Recognition of a BrnT family toxin by a nanobody

Target, a BrnT family toxin from Coriobacteriales: MKEDYEFEWDSEKAKTNSHKHGISFPEAETIWDDPQALEVHLVSDPEDRWAIIGRTAKDCYLTAIFTWRDSRIRIISARKSTKKEIDSYEKYQ

Starting nanobody (VHH): QVQLVESGGGLVQPGRSLRLSCAASGYTFNRHTMAWYRQAPGKQRELVASISVDGTTNYADSVKGRFTISRDNGKNTVYLQMNSLKPEDTAVYYCNVRANGYWGQGTQVTVSS

Modelled complex:
Amino acid sequence: MKEDYEFEWDSEKAKTNSHKHGISFPEAETIWDDPQALEVHLVSDPEDRWAIIGRTAKDCYLTAIFTWRDSRIRIISARKSTKKEIDSYEKYQ
Amino acid sequence: QVQLVESGGGLVQPGRSLRLSCAASGYTFNRHTMAWYRQAPGKQRELVASISVDGTTNYADSVKGRFTISRDNGKNTVYLQMNSLKPEDTAVYYCNVRANGYWGQGTQVTVSS
Repeated sequence: MKEDYEFEWDSEKAKTNSHKHGISFPEAETIWDDPQALEVHLVSDPEDRWAIIGRTAKDCYLTAIFTWRDSRIRIISARKSTKKEIDSYEKYQ
Repeated sequence: QVQLVESGGGLVQPGRSLRLSCAASGYTFNRHTMAWYRQAPGKQRELVASISVDGTTNYADSVKGRFTISRDNGKNTVYLQMNSLKPEDTAVYYCNVRANGYWGQGTQVTVSS
């Protein structure tokens, strides 16, 4: 059975991310619908962070950086995936 | 279709152990953080333990030192070893793919004299 996650983010960071990367955080939510998405734990201070690499329906790869806030996903940044990230996504097939 | 099937629950006396299993089919779970949640009657569902792709584990404070999460990617299975069980561990235990929101149907664990 599948449940939809709830998302949150800082509104100023979302605006900055959109200007810098051309990716809106609402668009980035669709990464979590990719059943083949690759989740990577990132060692970071002061909190744990993860990257998720996933495909969109338009054959685009996006990478989002996120953390957990209770049961909610907090999106920190989102951008198009690098070649190295796409290679990792495909190797774990 | 994705299926997660929990097993290993039951009725046990305090201080005993149980080992829960979660078998996945129709899904390649070696790419995701897997988790165990539990829900006691009248309470919200809570995270018990999680295990990342690289093997990094996290535990709720209430179970640290007593419970151990592990995964066997070759068998597409996640385990929860529960030692030194207490009555407050009584709950339905759910297996979950954290990033994609897939859940099992749950297995009942009851710890009672």

The site spanned the target's N-terminal segment (Met1 to Tyr5), a loop (Asp34 to Ala37), strands bearing Leu38, Glu39, His41, Trp50 and Trp68, and the helical residues Trp32, Tyr89 and Tyr92. The binder's CDR3 ran along the N-terminal segment, while CDR1 met the loop, the adjoining strand and the helical tyrosines. Numbering is sequential along each chain and follows no antibody scheme. All structures and outcomes here came from computational prediction, and real binding may differ.

1. The first candidate carried A99N in CDR3, where alanine lightly touched target Tyr5, Trp32, Glu39 and Ile52. Predicted affinity fell, and the starting design remained the baseline. The variant could not be placed reliably; these surroundings may have left little room beyond a methyl group.

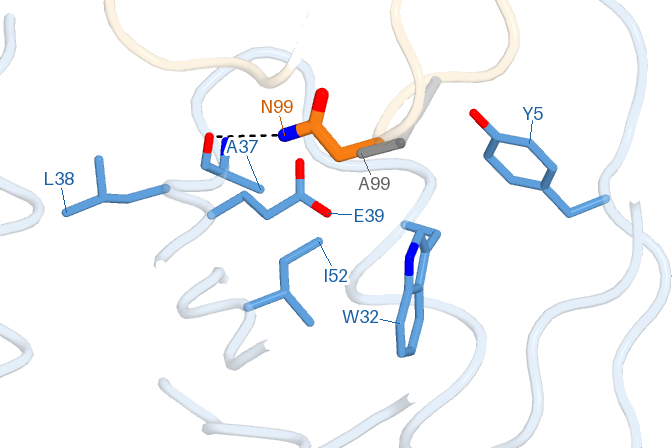
A99N with target Tyr5, Trp32, Glu39 and Ile52, showing the old side chain in gray, the new in orange and target residues in blue. The close-ups each come from a single predicted structure, whose polar contacts are dashed; the text follows the consensus of the predictions, so the two can differ.

2. R98L replaced a CDR3 arginine that lay against target Trp68 and hydrogen-bonded through its backbone to target Tyr5. The modelled interface deteriorated, and arginine stayed. No dependable pose emerged, but leucine perhaps lacked the reach or charge that suits arginine to an indole ring.

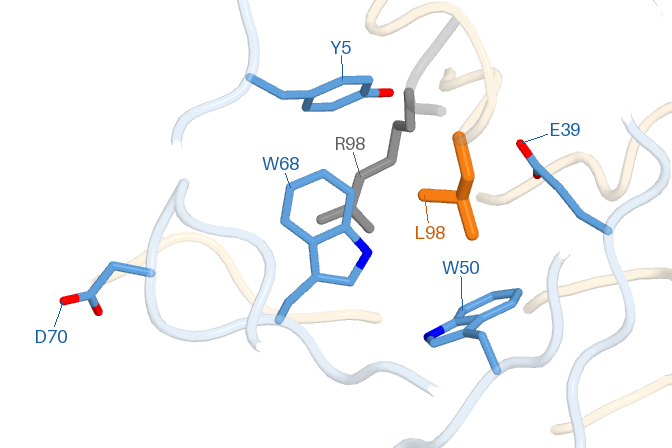
R98L with target Tyr5, Glu39, Trp50 and Trp68.

3. In CDR1, Y27D exchanged a tyrosine that grazed target Pro35 for a small acid. Predicted affinity was essentially unchanged, and the baseline stood. Asp27 only brushed target Gln36, while binder Asn58 gained a hydrogen bond to target Asp48. The aromatic ring appeared dispensable.

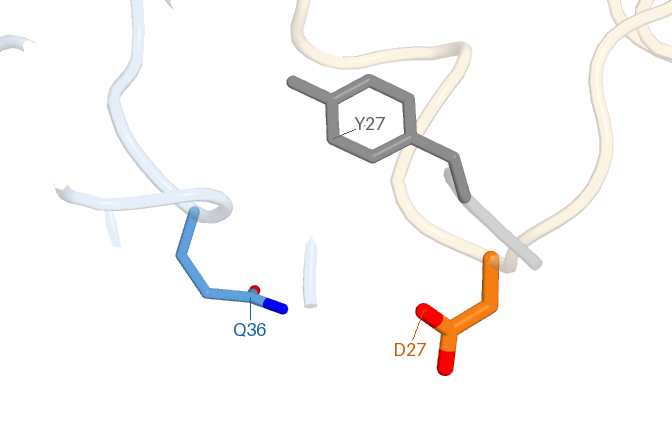
Y27D beside target Gln36, with the old binder laid onto the new pose.

4. R31H altered a well-connected CDR1 residue. The arginine hydrogen-bonded to the target backbone at Gln36, Tyr89 and Tyr92, rested against Gln36, Leu38 and Tyr92, and paired main chains with Glu39. The candidate was predicted to bind about as tightly and was not adopted. His31 kept the bonds to target Gln36 and Glu39 and lay against Gln36, Ala37, Leu38 and Tyr89, while binder Ala99 settled against target Glu39. New packing may have offset the lost bonds to the helix.

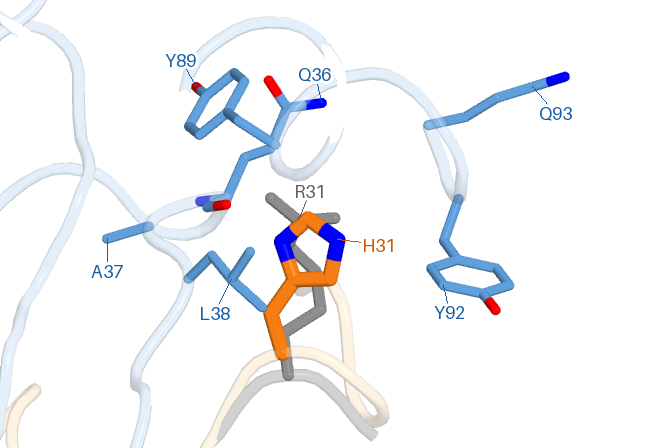
R31H among target Gln36, Ala37, Leu38, Tyr89 and Tyr92.

5. V97E put a charge into CDR3, where valine met target Tyr5 only through a backbone hydrogen bond. This candidate was predicted to bind more weakly and was set aside. Its pose was uncertain, so contacts offered no explanation; valine may have supported the loop's own shape.

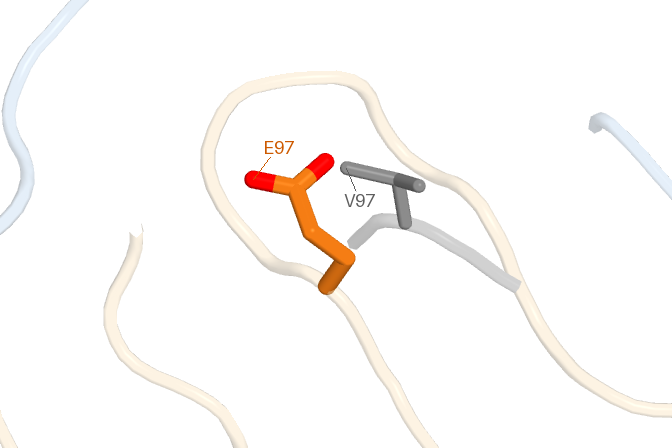
V97E, with no target residue close enough to be drawn.

6. N30F enlarged a CDR1 asparagine that skimmed target Tyr92. The modelled interface held level, and the baseline was retained. Phe30 leaned on that tyrosine, a chemically reasonable aromatic pairing that brought no evident net benefit.

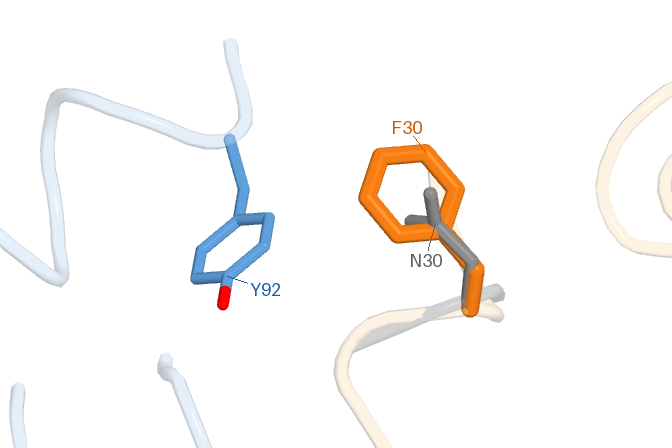
N30F beside target Tyr92.

7. R31F returned to the arginine that bonded to the target backbone at Gln36, Tyr89 and Tyr92. Predicted affinity fell, and Arg31 remained. No trustworthy pose was obtained. Since histidine had been tolerated, the likely shortcoming was that a phenyl ring cannot donate a hydrogen bond.

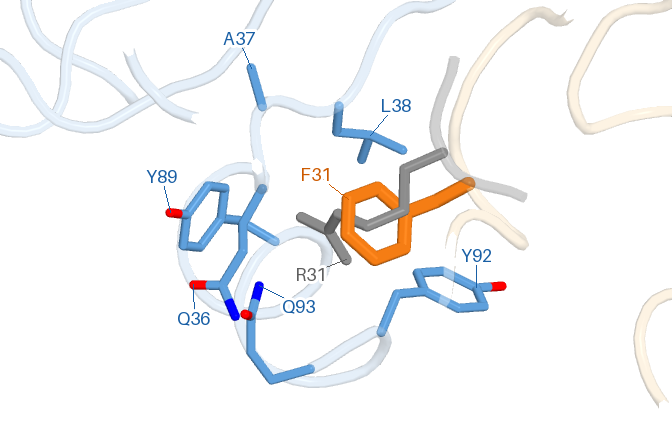
R31F among target Gln36, Leu38, Tyr89 and Tyr92.

8. H32S shortened a CDR1 histidine that hydrogen-bonded to the backbone of target Pro35 and Ala37. The modelled interface improved, and this candidate became the baseline. Ser32 gave up those bonds and scarcely reached target Glu39, but binder Asn30 now rested on target Tyr92. The smaller residue may have let CDR1 seat more comfortably.

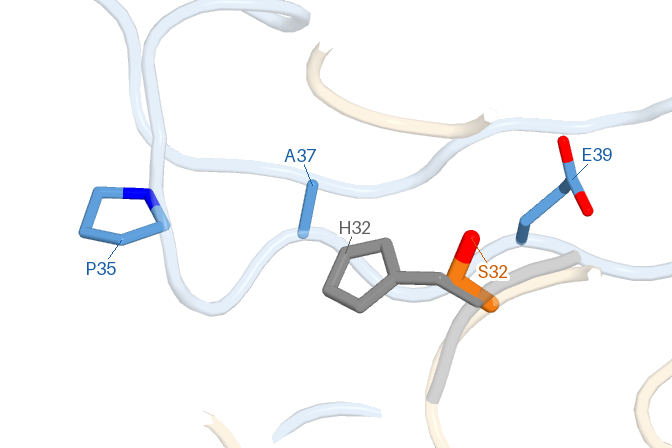
H32S with target Pro35, Ala37 and Glu39.

9. N100Y replaced a CDR3 asparagine whose side chain bonded to the backbone of target Asp34 and whose main chain bonded to target Lys2. Predicted affinity fell sharply, and the substitution was dropped. The binder's placement became doubtful; a bulky ring probably could not mimic a short amide against this target loop.

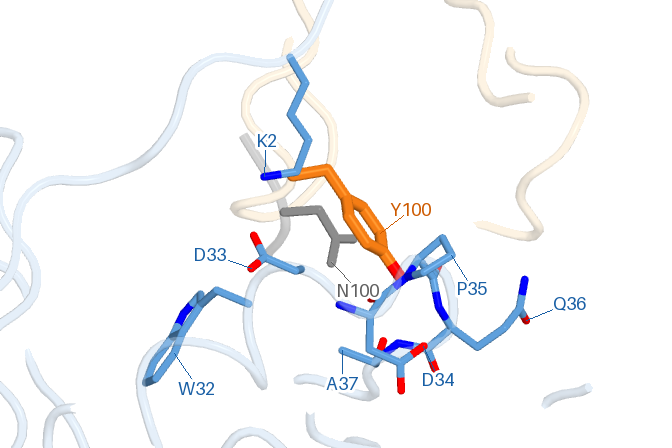
N100Y near target Lys2, Asp34 and Pro35, with the variant laid onto the earlier design's pose.

10. In CDR2, V53I added a carbon to a valine in marginal contact with target Glu39. The candidate was predicted to bind more tightly, and V53I joined H32S in the baseline. Ile53 nestled against target Val40, suggesting that the extra length brought a hydrophobic partner within reach.

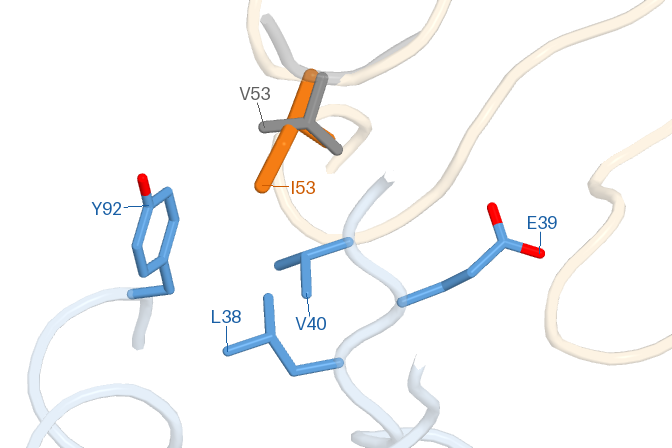
V53I with target Leu38, Glu39, Val40 and Tyr92.

11. Y27N placed an amide where tyrosine still grazed target Pro35. Predicted affinity rose, and the substitution was carried forward. Asn27 hydrogen-bonded to target Gln36. Elsewhere, binder Ser52 bonded to target Trp50, binder Thr56 met target His41, and the backbone of binder Ala99 bonded to target Glu39. An amide, able to both donate and accept, may have suited the glutamine better than aspartate had, although the baseline had changed between those tests.

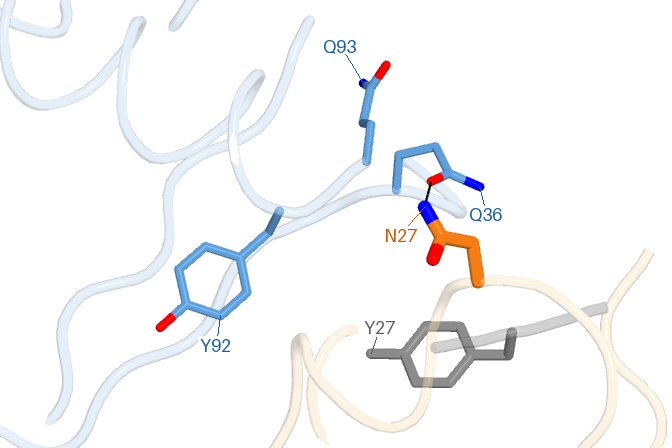
Y27N with target Gln36, Tyr92 and Gln93, the old binder laid onto the new pose.

12. N100K lengthened the CDR3 asparagine, which by then bonded to the backbone of target Asp34 and Pro35 and, through its main chain, to target Lys2. The modelled interface deteriorated, leaving the baseline in place. Lys100 lay along target Pro35 and Ala37 and bonded to the latter's backbone. Binder Thr28 gained a bond to the backbone of target Pro35, but binder Ala99 lost its bond to target Glu39. Like tyrosine, lysine seemed too large to reproduce asparagine's fit.

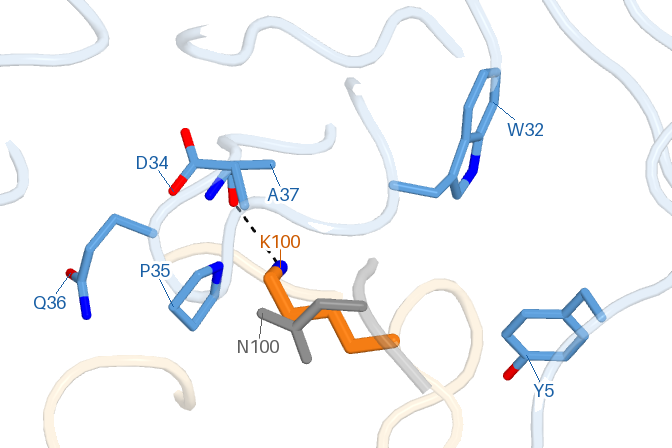
N100K with target Asp34, Pro35, Gln36 and Ala37.

13. S52W introduced an indole where the CDR2 serine hydrogen-bonded to target Trp50. Predicted to bind much more weakly, the candidate was discarded. Trp52 pressed against target His41, Asp48 and Trp50, while binder Thr56, Asn96 and Ala99 lost their respective contacts with target His41, Tyr5 and Glu39. Its bulk may have pried the surfaces apart.

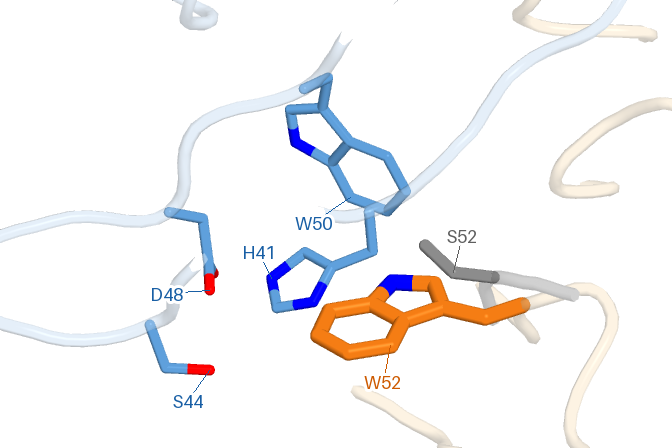
S52W among target His41, Ser44, Asp48 and Trp50.

14. R98L was repeated on the current baseline, where arginine retained its packing against target Trp68 and its backbone bond to target Tyr5. Predicted affinity fell steeply, and Arg98 was kept. Again the pose was unresolved, but losses in both backgrounds suggested that this side chain mattered.

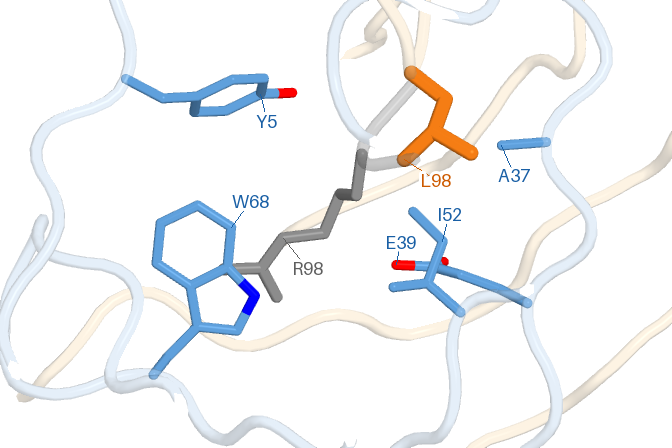
R98L with target Tyr5, Glu39, Ile52 and Trp68.

15. N27V substituted a branched hydrocarbon for the CDR1 amide bonded to target Gln36. The modelled interface deteriorated markedly, and asparagine stayed. Val27 found no lasting partner, and binder Asn96 lost its bond to target Tyr5. Binder Thr28 picked up a bond to target Gln36, apparently an inadequate replacement, though the contacts did not fully explain so large a decline.

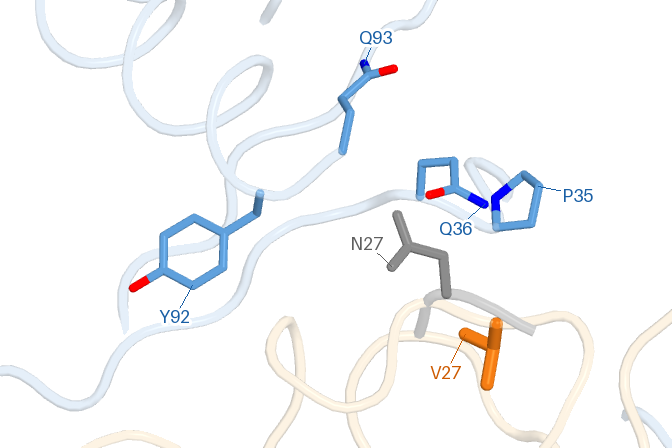
N27V with target Pro35, Gln36, Tyr92 and Gln93.

16. S52N swapped the CDR2 hydroxyl bonded to target Trp50 for an amide. Predicted affinity fell far below that of the baseline, which was retained. In a shifted pose, Asn52 touched target Val40 and bonded to the backbone of target His41, and binder Ser50 also bonded to that histidine. Binder Thr33 moved its bond from the side chain of target Glu39 to its backbone and leaned on target Trp50. Binder Asn27 lost its bond to target Gln36, and binder Arg31 its packing against target Leu38. Even a modest, polar enlargement seemed enough to displace the binder.

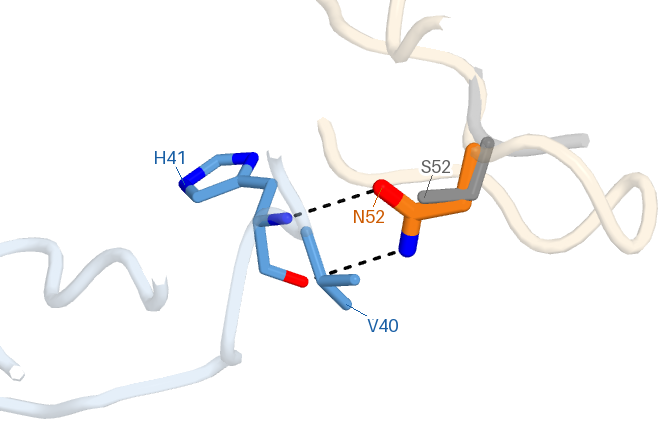
S52N with target Val40 and His41, the old binder laid onto the new pose.

The best design was candidate 11, which combined Y27N, H32S and V53I and was predicted to bind far more tightly than the starting nanobody.

Final sequence: QVQLVESGGGLVQPGRSLRLSCAASGNTFNRSTMAWYRQAPGKQRELVASISIDGTTNYADSVKGRFTISRDNGKNTVYLQMNSLKPEDTAVYYCNVRANGYWGQGTQVTVSS

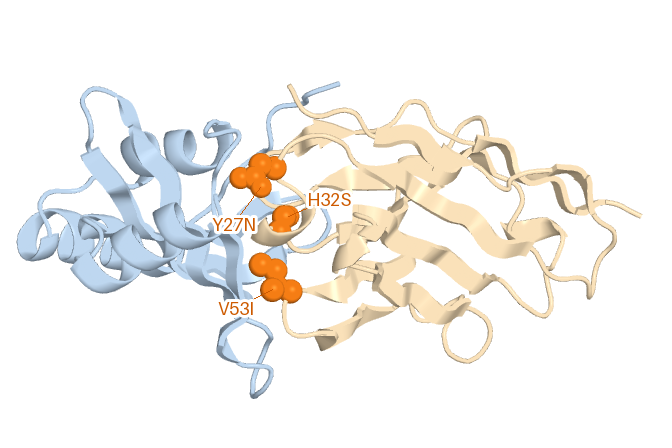
The final complex, with the target pale blue, the binder pale orange and the Y27N, H32S and V53I side chains as orange spheres.

The predictions favored a binder whose residues 96 to 103 followed the target's N-terminal segment, largely through backbone hydrogen bonds, with framework Arg45 forming a salt bridge to target Glu3. That stretch did best with Val97, a small Ala99, Arg98 against target Trp68 and a compact Asn100 facing the backbone of target Asp34 and Pro35.

In CDR1 they favored an amide at position 27 for target Gln36, a hydrogen-bond donor such as arginine or histidine at 31, and serine at 32, with Thr33 bonding to target Glu39 and Trp50. In CDR2 they favored a small hydroxyl at 52 for target Trp50 and isoleucine at 53 for target Val40. They argued against added bulk at 52, 99 and 100, an acid at 97, and purely nonpolar side chains at 27, 31 and 98.